The target is an SH3b domain-containing protein from Actinomycetes, and the sequence shown may be a single domain of it.

Target sequence: MGAALLATALLGGTAGVAAAAPEVGTQAARGYVTQGNLRKDPNLSAAIIVTIYNQWVDINCWIDAGPNGFGSNRWFKATYYGQTGYLSSGVVSSQPSVGHC

Starting minibinder: QSMLETKVTQLRNLVKIMRKKGLSRETKRQIYKNFQMGLSDFKKYIRKTGVRDPALEAAAAELEREMKALQ

This is the structural model for those sequences.
């Protein structure tokens, strides 16, 4: 007769605080670029929007696509003063932890 | 697209960014520094290779004047 304590009346409100995951209201992740090409697409044939010199850029996410020129397929989607494109991971020093695009 | 044209296109894109409204003084300074590096790279390419295109060289000079006026 002792099985009456299913007092797991958890309100279904497990705090949706996870949905407010750190991405909301946090600073954009930043990567440093000594010299790197911001390209329209994550491949070496894509047009270069701008070459970035000695600047921090916002890193949005990562994606694996074509060869990046550094022995990897990894690219960062990045934003440079309102211009969004793709950087080879090999041109980004001080790489932040970011999600998959 | 020639290498000179590719380099001038990048300078044009920086001027386009610099023309945006509401840029902070710090933001303008960073874009201007990047433009100066890109222009230096353009001039270095000409010096090292001897490749010339008078029209693209004139375009780069005009972009420099515009960038100076915008900063």
């Amino acid at each position: 007769m002792g099985a009456a304590l299913l007092a797991t009346a958890l309100l279904g409100g497990t705090a949706g605080v996870a949905a407010a995951a750190p991405e909301v209201g946090t600073q954009a992740a930043r990567g440093y670029v000594t010299q790197g090409n911001l390209r329209k697409d994550p491949n070496l044939s894509a047009a270069i929007i701008v070459t970035i010199y000695n600047q921090w850029v916002d890193i949005n996410c990562w994606i694996d696509a074509g060869p990046n020129g550094f022995g990897s397929n990894r690219w960062f989607k990045a934003t440079y003063y309102g211009q969004t494109g793709y950087l080879s991971s090999g041109v980004v020093s001080s790489q932040p932890s970011v999600g998959h695009c | 697209q020639s290498m000179l044209e590719t380099k001038v296109t990048q300078l044009r894109n920086l001027v386009k960014i610099m023309r945006k409204k509401g840029l902070s003084r710090e933001t303008k300074r960073q874009i201007y520094k990047n433009f100066q590096m890109g222009l230096s790279d353009f001039k270095k390419y000409i010096r090292k290779t001897g490749v010339r295109d008078p029209a693209l060289e004139a375009a780069a000079a005009e972009l420099e004047r515009e960038m100076k006026a915008l900063q």

Every structure and every statement about binding here comes from prediction, and none from measurement.

## Step 1: position 37

With isoleucine in place of the binder's Met37, the modelled interaction gets much weaker, and the starting design remains the baseline. Met37, on helix 2, lies against the target's Tyr53, whereas the variant cannot be placed on the target with confidence. Methionine's long, flexible chain probably follows the aromatic ring in a way that a shorter, branched one cannot.

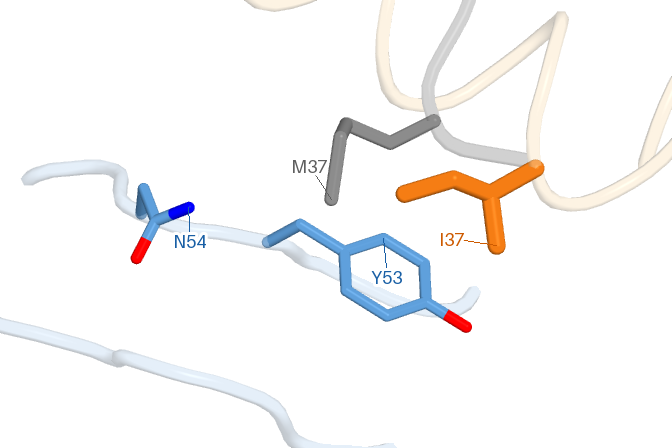
Isoleucine in place of Met37 near the target's Tyr53 and Asn54, with the old side chain gray, the new one orange and target residues blue. Dashes in these pictures mark polar contacts in a single prediction; the text counts only contacts that most of the models share.

## Step 2: position 10

Isoleucine in place of Gln10, on binder helix 1, ranks far lower and is dropped. The glutamine touches the target's Ile48 and Val50 and hydrogen-bonds to both the backbone and side chain of Thr51. Isoleucine gives no reliable complex, perhaps because it puts a purely nonpolar group beside those polar atoms.

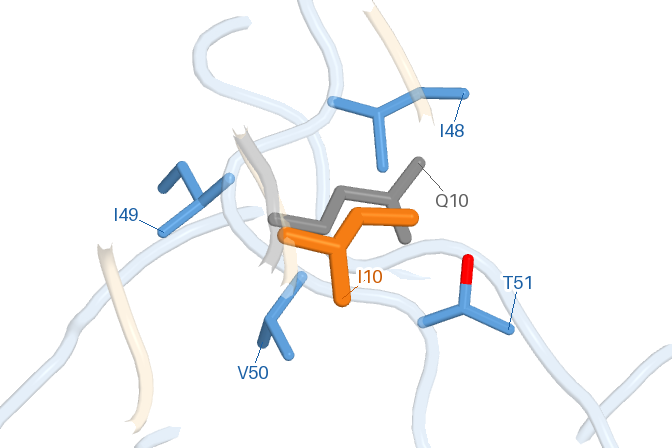
Isoleucine in place of Gln10, overlaid on the earlier pose beside target residues Ile48 to Thr51.

## Step 3: position 31

Tryptophan in place of the binder's Ile31 is predicted to bind much worse, so isoleucine stays. From helix 2, Ile31 rests against Tyr81 in a target loop. The variant's binding mode is uncertain, and the bulky indole may simply not fit there.

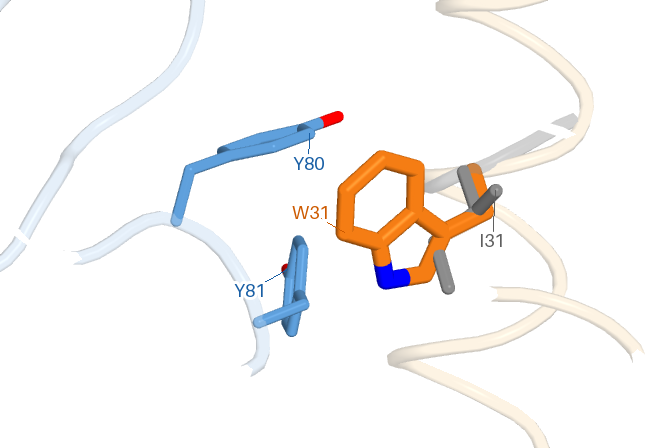
Tryptophan in place of Ile31, overlaid on the earlier pose with the target's Tyr80 and Tyr81.

## Step 4: position 17

Computed binding goes down sharply with glutamate in place of Ile17, and the baseline is unchanged. This helix 1 residue covers the target's Tyr80 and Gln83. No dependable arrangement emerges for glutamate, which would likely trade a snug hydrophobic contact for a partly buried charge.

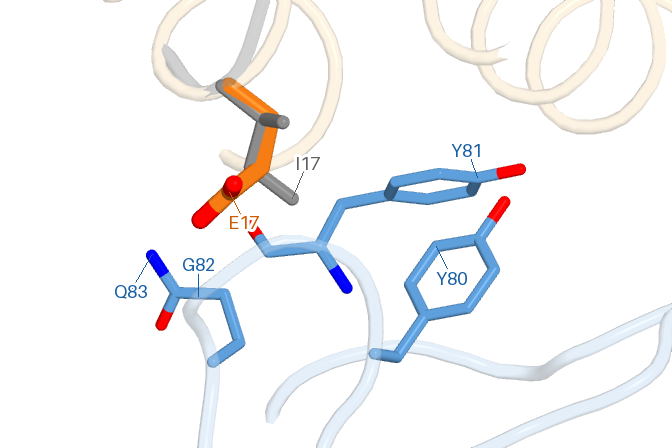
Glutamate in place of Ile17, overlaid on the earlier pose near target residues Tyr80 to Gln83.

## Step 5: position 14

Phenylalanine in place of Leu14 is expected to hurt badly and is not kept. The leucine, on binder helix 1, meets the target's Val50, while the variant finds no convincing position. Both side chains are hydrophobic, so the size and rigidity of the ring are the likelier problem.

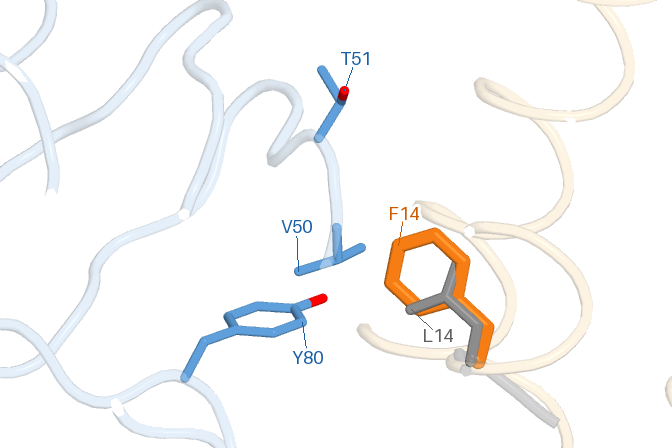
Phenylalanine in place of Leu14, overlaid on the earlier pose with the target's Val50, Thr51 and Tyr80.

## Step 6: position 34

With serine in place of the binder's Asn34, the design ranks far lower and is set aside. Asn34 reaches from helix 2 to hydrogen-bond with the target backbone at Thr51 and Tyr53, and also touches Tyr80. An amide can donate and accept hydrogen bonds along a strand edge. Serine, which yields no trustworthy complex, is probably too short to make the same bridge.

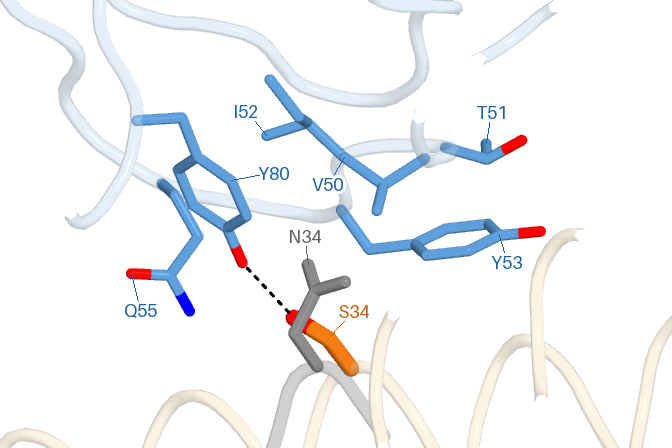
Serine in place of Asn34, with target residues including Thr51, Tyr53 and Tyr80.

## Step 7: position 10

The modelled interaction gets stronger with threonine in place of Gln10, and this design becomes the baseline. Thr10 keeps the contact with the target's Val50 but, in this model, lacks glutamine's contact with Ile48 and its hydrogen bonds to Thr51. Elsewhere, binder Thr6 now meets target Ile48, and binder Asp41 hydrogen-bonds to target Tyr53. The smaller polar side chain may let both helices settle more favorably.

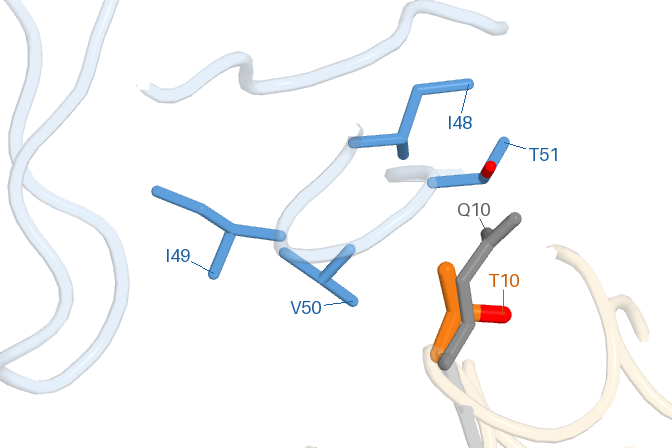
Threonine in place of Gln10 beside target residues Ile48 to Thr51.

## Step 8: position 38

Leucine in place of Gly38, on binder helix 2, is predicted to bind much worse than the new baseline and is discarded. Glycine only grazes the target's Tyr53, and with leucine the placement of the binder becomes unreliable. Any gap here appears too small for so large a side chain.

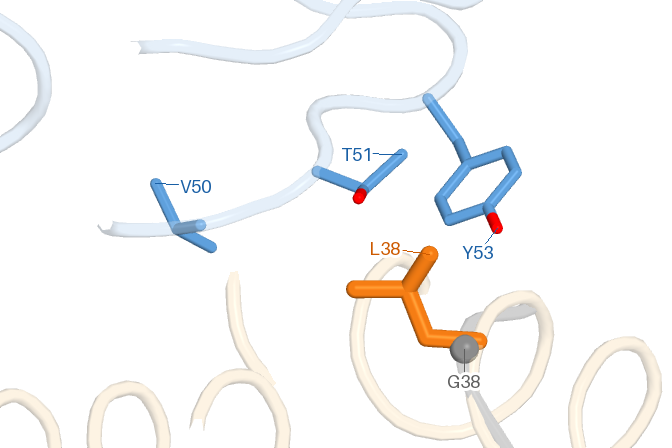
Leucine in place of Gly38, overlaid on the earlier pose with the target's Val50, Thr51 and Tyr53.

## Step 9: position 38

Glutamate in place of Gly38 sends computed binding far down, leaving the baseline as it is. The faint contact with the target's Tyr53 again gives way to an uncertain complex. Since a charged and a nonpolar side chain fare alike, crowding is a plausible common cause.

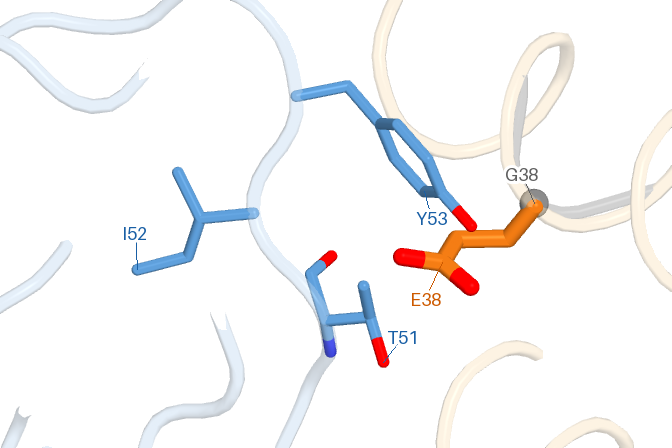
Glutamate in place of Gly38, overlaid on the earlier pose with the target's Thr51, Ile52 and Tyr53.

## Step 10: position 38

Alanine in place of Gly38 ranks higher and joins Thr10 in the baseline. Its methyl group makes real contact with the target's Tyr53. Binder Thr10 also gains packing against target Thr51, as does binder Asn34 against target Gln55. A methyl seems to fill the space without forcing the partners apart, and alanine generally stabilizes a helix better than glycine.

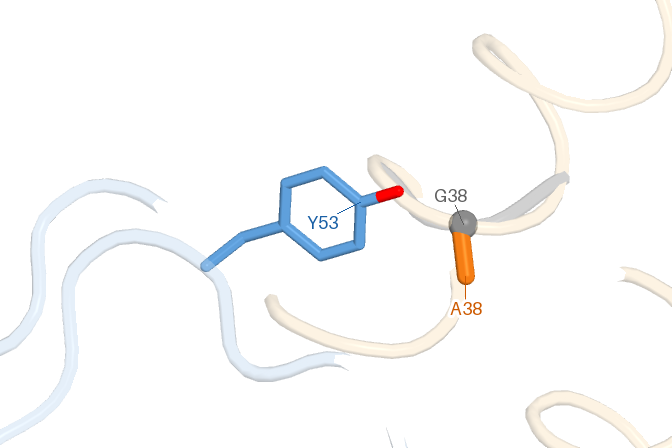
Alanine in place of Gly38 next to the target's Tyr53, with the old binder overlaid on the new pose.

## Step 11: position 10

With glutamate in place of Thr10, the modelled interaction gets weaker, so threonine stays. In this baseline, Thr10 sits against the target's Val50 and Thr51 and hydrogen-bonds to the backbone and side chain of Thr51. Glutamate keeps those bonds and the Val50 contact, but packs against Ile48 instead of Thr51. On binder helix 2, Gln30 loses a hydrogen bond to target Gln55, and Asn34 loses its contact with the same residue. The longer side chain may shift the binder at that helix's expense.

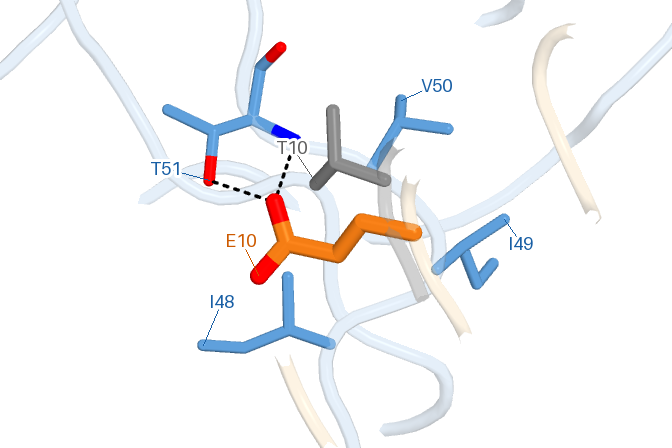
Glutamate in place of Thr10 beside target residues Ile48 to Thr51.

## Step 12: position 34

Glutamine in place of Asn34 is expected to hurt and is not adopted. It keeps the hydrogen bond to the target's Tyr53 backbone and adds one to Tyr80, but gives up the Thr51 backbone bond and the contact with Ile52. Binder Gln30 exchanges its hydrogen bonds to target Gln55 for bonding to Tyr81, and binder Thr10 no longer packs against target Thr51. The extra methylene apparently puts the amide out of register with the strand.

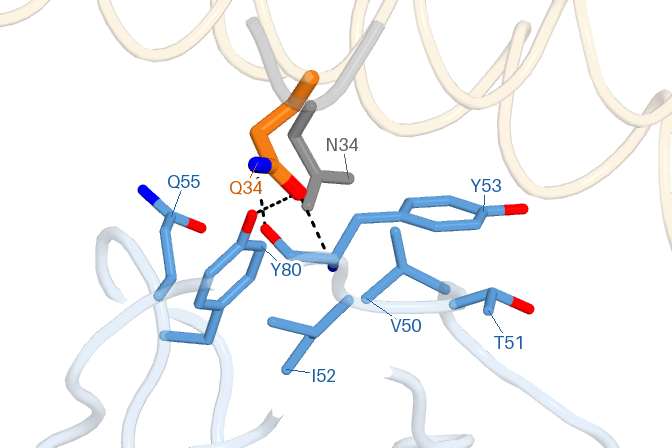
Glutamine in place of Asn34, with target residues including Thr51, Ile52, Tyr53, Gln55 and Tyr80.

## Step 13: position 13

Computed binding drops steeply with aspartate in place of Asn13, and the substitution is dropped. From binder helix 1, Asn13 hydrogen-bonds to the backbone of the target's Ile49. Aspartate has nearly the same shape but gives no credible complex. If asparagine donates to a backbone carbonyl, a carboxylate would be unable to replace it and would repel that oxygen.

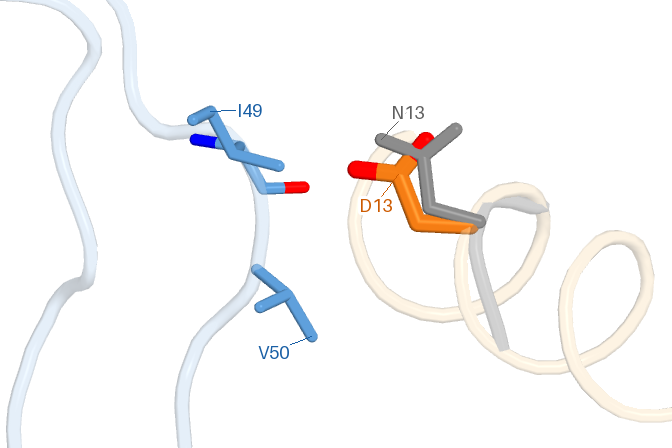
Aspartate in place of Asn13, overlaid on the earlier pose with the target's Ile49 and Val50.

## Step 14: position 17

Methionine in place of Ile17 ranks far lower, and the baseline holds. It still touches the target's Tyr80 and Gln83 and also reaches Tyr81, while binder Asn34 loses contact with target Gln55. These changes do not explain so large a fall. Taken with glutamate, the result suggests that isoleucine's compact, branched shape matters, beyond being hydrophobic.

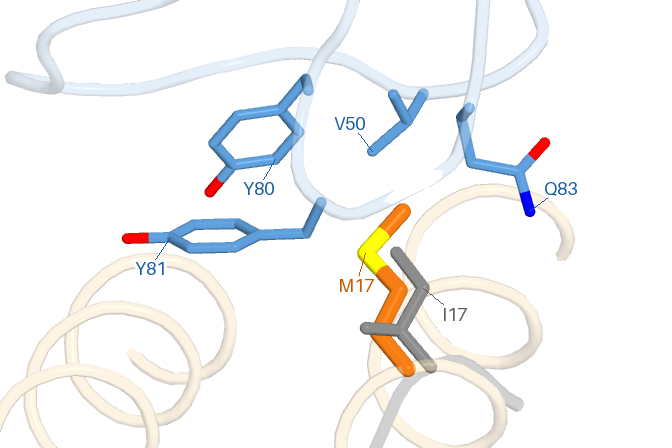
Methionine in place of Ile17 among the target's Val50, Tyr80, Tyr81 and Gln83.

## Step 15: position 10

Isoleucine in place of Thr10 is predicted to bind much worse and is not carried forward. As in step 2, the model cannot settle on a complex. Both residues branch at the beta carbon, but isoleucine is larger and lacks the hydroxyl that can bond to the target's Thr51. Branching alone therefore seems not to account for threonine's advantage.

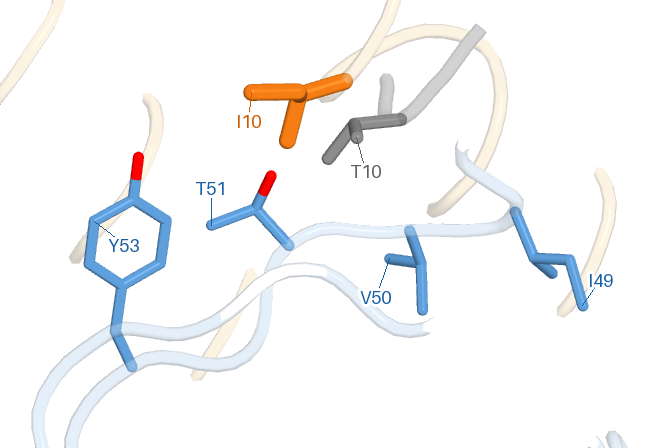
Isoleucine in place of Thr10 near the target's Ile49, Val50, Thr51 and Tyr53.

## Step 16: position 34

The modelled interaction gets far weaker with methionine in place of Asn34, so asparagine remains. Methionine cannot reproduce the hydrogen bonds to the target backbone at Thr51 and Tyr53, and its binding mode is unresolved. With serine and glutamine also ranking lower, the site appears to need both an amide and the right reach.

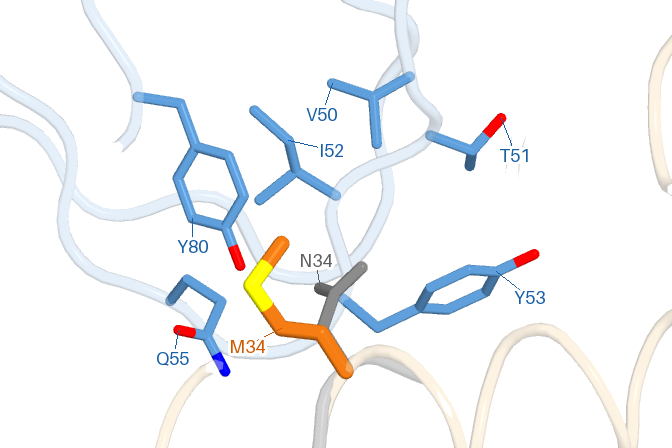
Methionine in place of Asn34, overlaid on the earlier pose with target residues including Thr51, Ile52, Tyr53 and Gln55.

## Step 17: position 6

Aspartate in place of Thr6 is expected to help and enters the baseline. Both residues, early in binder helix 1, lie against Ile48 in a target loop, so the contacts do not explain the gain. A negative charge near the start of a helix can be stabilizing, though that is only a possibility here.

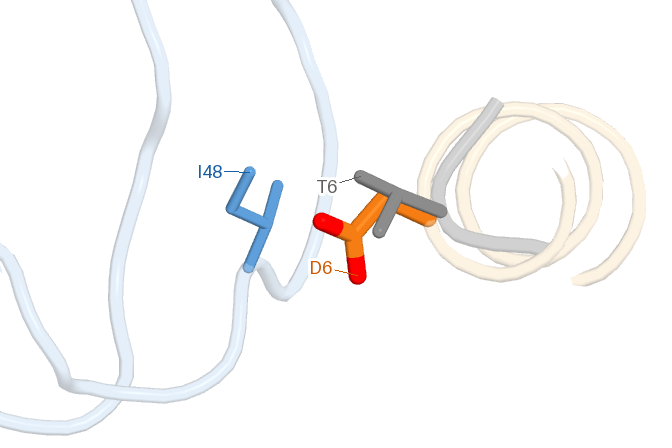
Aspartate in place of Thr6 beside the target's Ile48.

## Step 18: position 33

With alanine in place of Lys33, computed binding is about the same, and the baseline keeps lysine. Either residue on binder helix 2 only brushes the target's Gln55. Lysine's length and charge seem to add little at this edge of the interface.

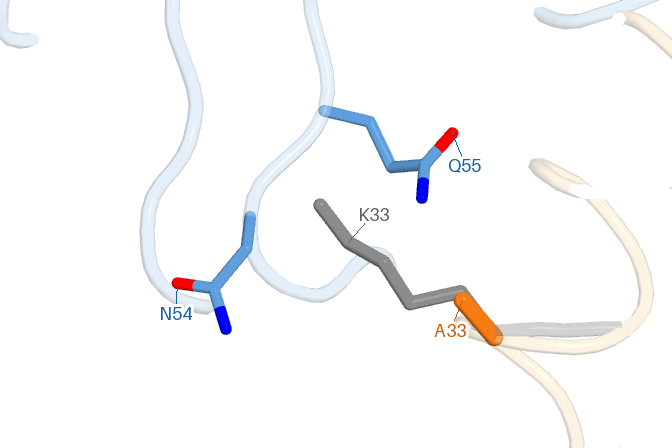
Alanine in place of Lys33 near the target's Asn54 and Gln55.

## Step 19: position 6

Asparagine in place of the binder's Asp6 ranks about level, and aspartate is retained. The contact with the target's Ile48 fades to a light touch at no evident cost. Neither close packing nor negative charge seems essential, which weakens the charge explanation in step 17 and leaves the advantage over threonine unexplained.

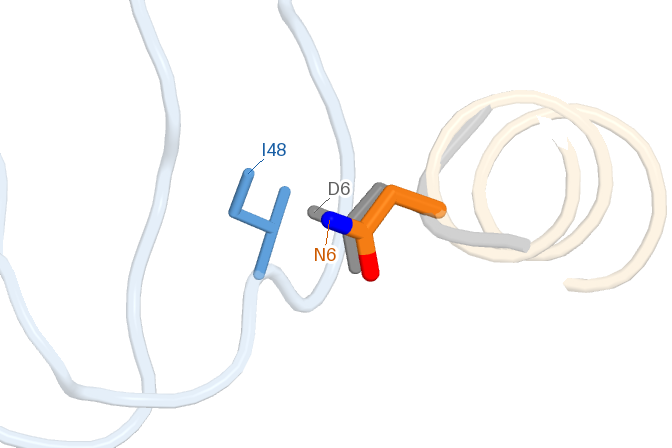
Asparagine in place of Asp6 beside the target's Ile48.

## The resulting design

The best design carries aspartate in place of Thr6, threonine in place of Gln10 and alanine in place of Gly38. It is predicted to bind far better than the start, and its interface is modelled with confidence.

Final sequence: QSMLEDKVTTLRNLVKIMRKKGLSRETKRQIYKNFQMALSDFKKYIRKTGVRDPALEAAAAELEREMKALQ

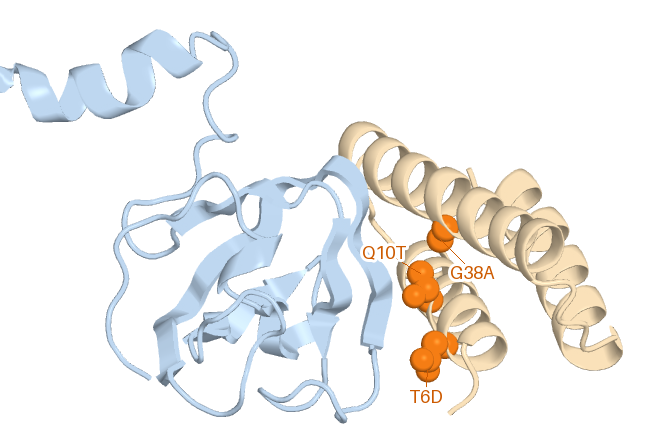
The whole final complex, with the target pale blue, the binder pale orange and the side chains that differ from the start as orange spheres.

## What this target wants

The predictions favor short polar side chains along the target strand from Ile49 to Gln55. Binder Asn13 bonds to the Ile49 backbone, Thr10 to Thr51, and Asn34 to the backbone at Thr51 and Tyr53. Every replacement tried for these three ranks lower, even close relatives such as aspartate at 13 and glutamine at 34. Binder Gln30 and Asp41 add hydrogen bonds to target Gln55 and Tyr53, and binder Thr27 touches target Tyr81, but none of these three positions has been varied.

Around the polar contacts, the models favor closely fitted aliphatic side chains: binder Leu14 on target Val50, Ile17 on Tyr80, Tyr81 and Gln83, Ile31 on Tyr81, and Met37 on Tyr53. At binder position 38 they prefer alanine, although its packing against Tyr53 is not evident in the final model. There is more freedom at the rim, where aspartate or asparagine serves at position 6 and lysine or alanine at 33.

The predictions argue against large aromatic rings at binder positions 14 and 31, long side chains at 17 and 38, isoleucine at 10 and 37, methionine or serine at 34, and negative charge at 10, 13, 17 and 38.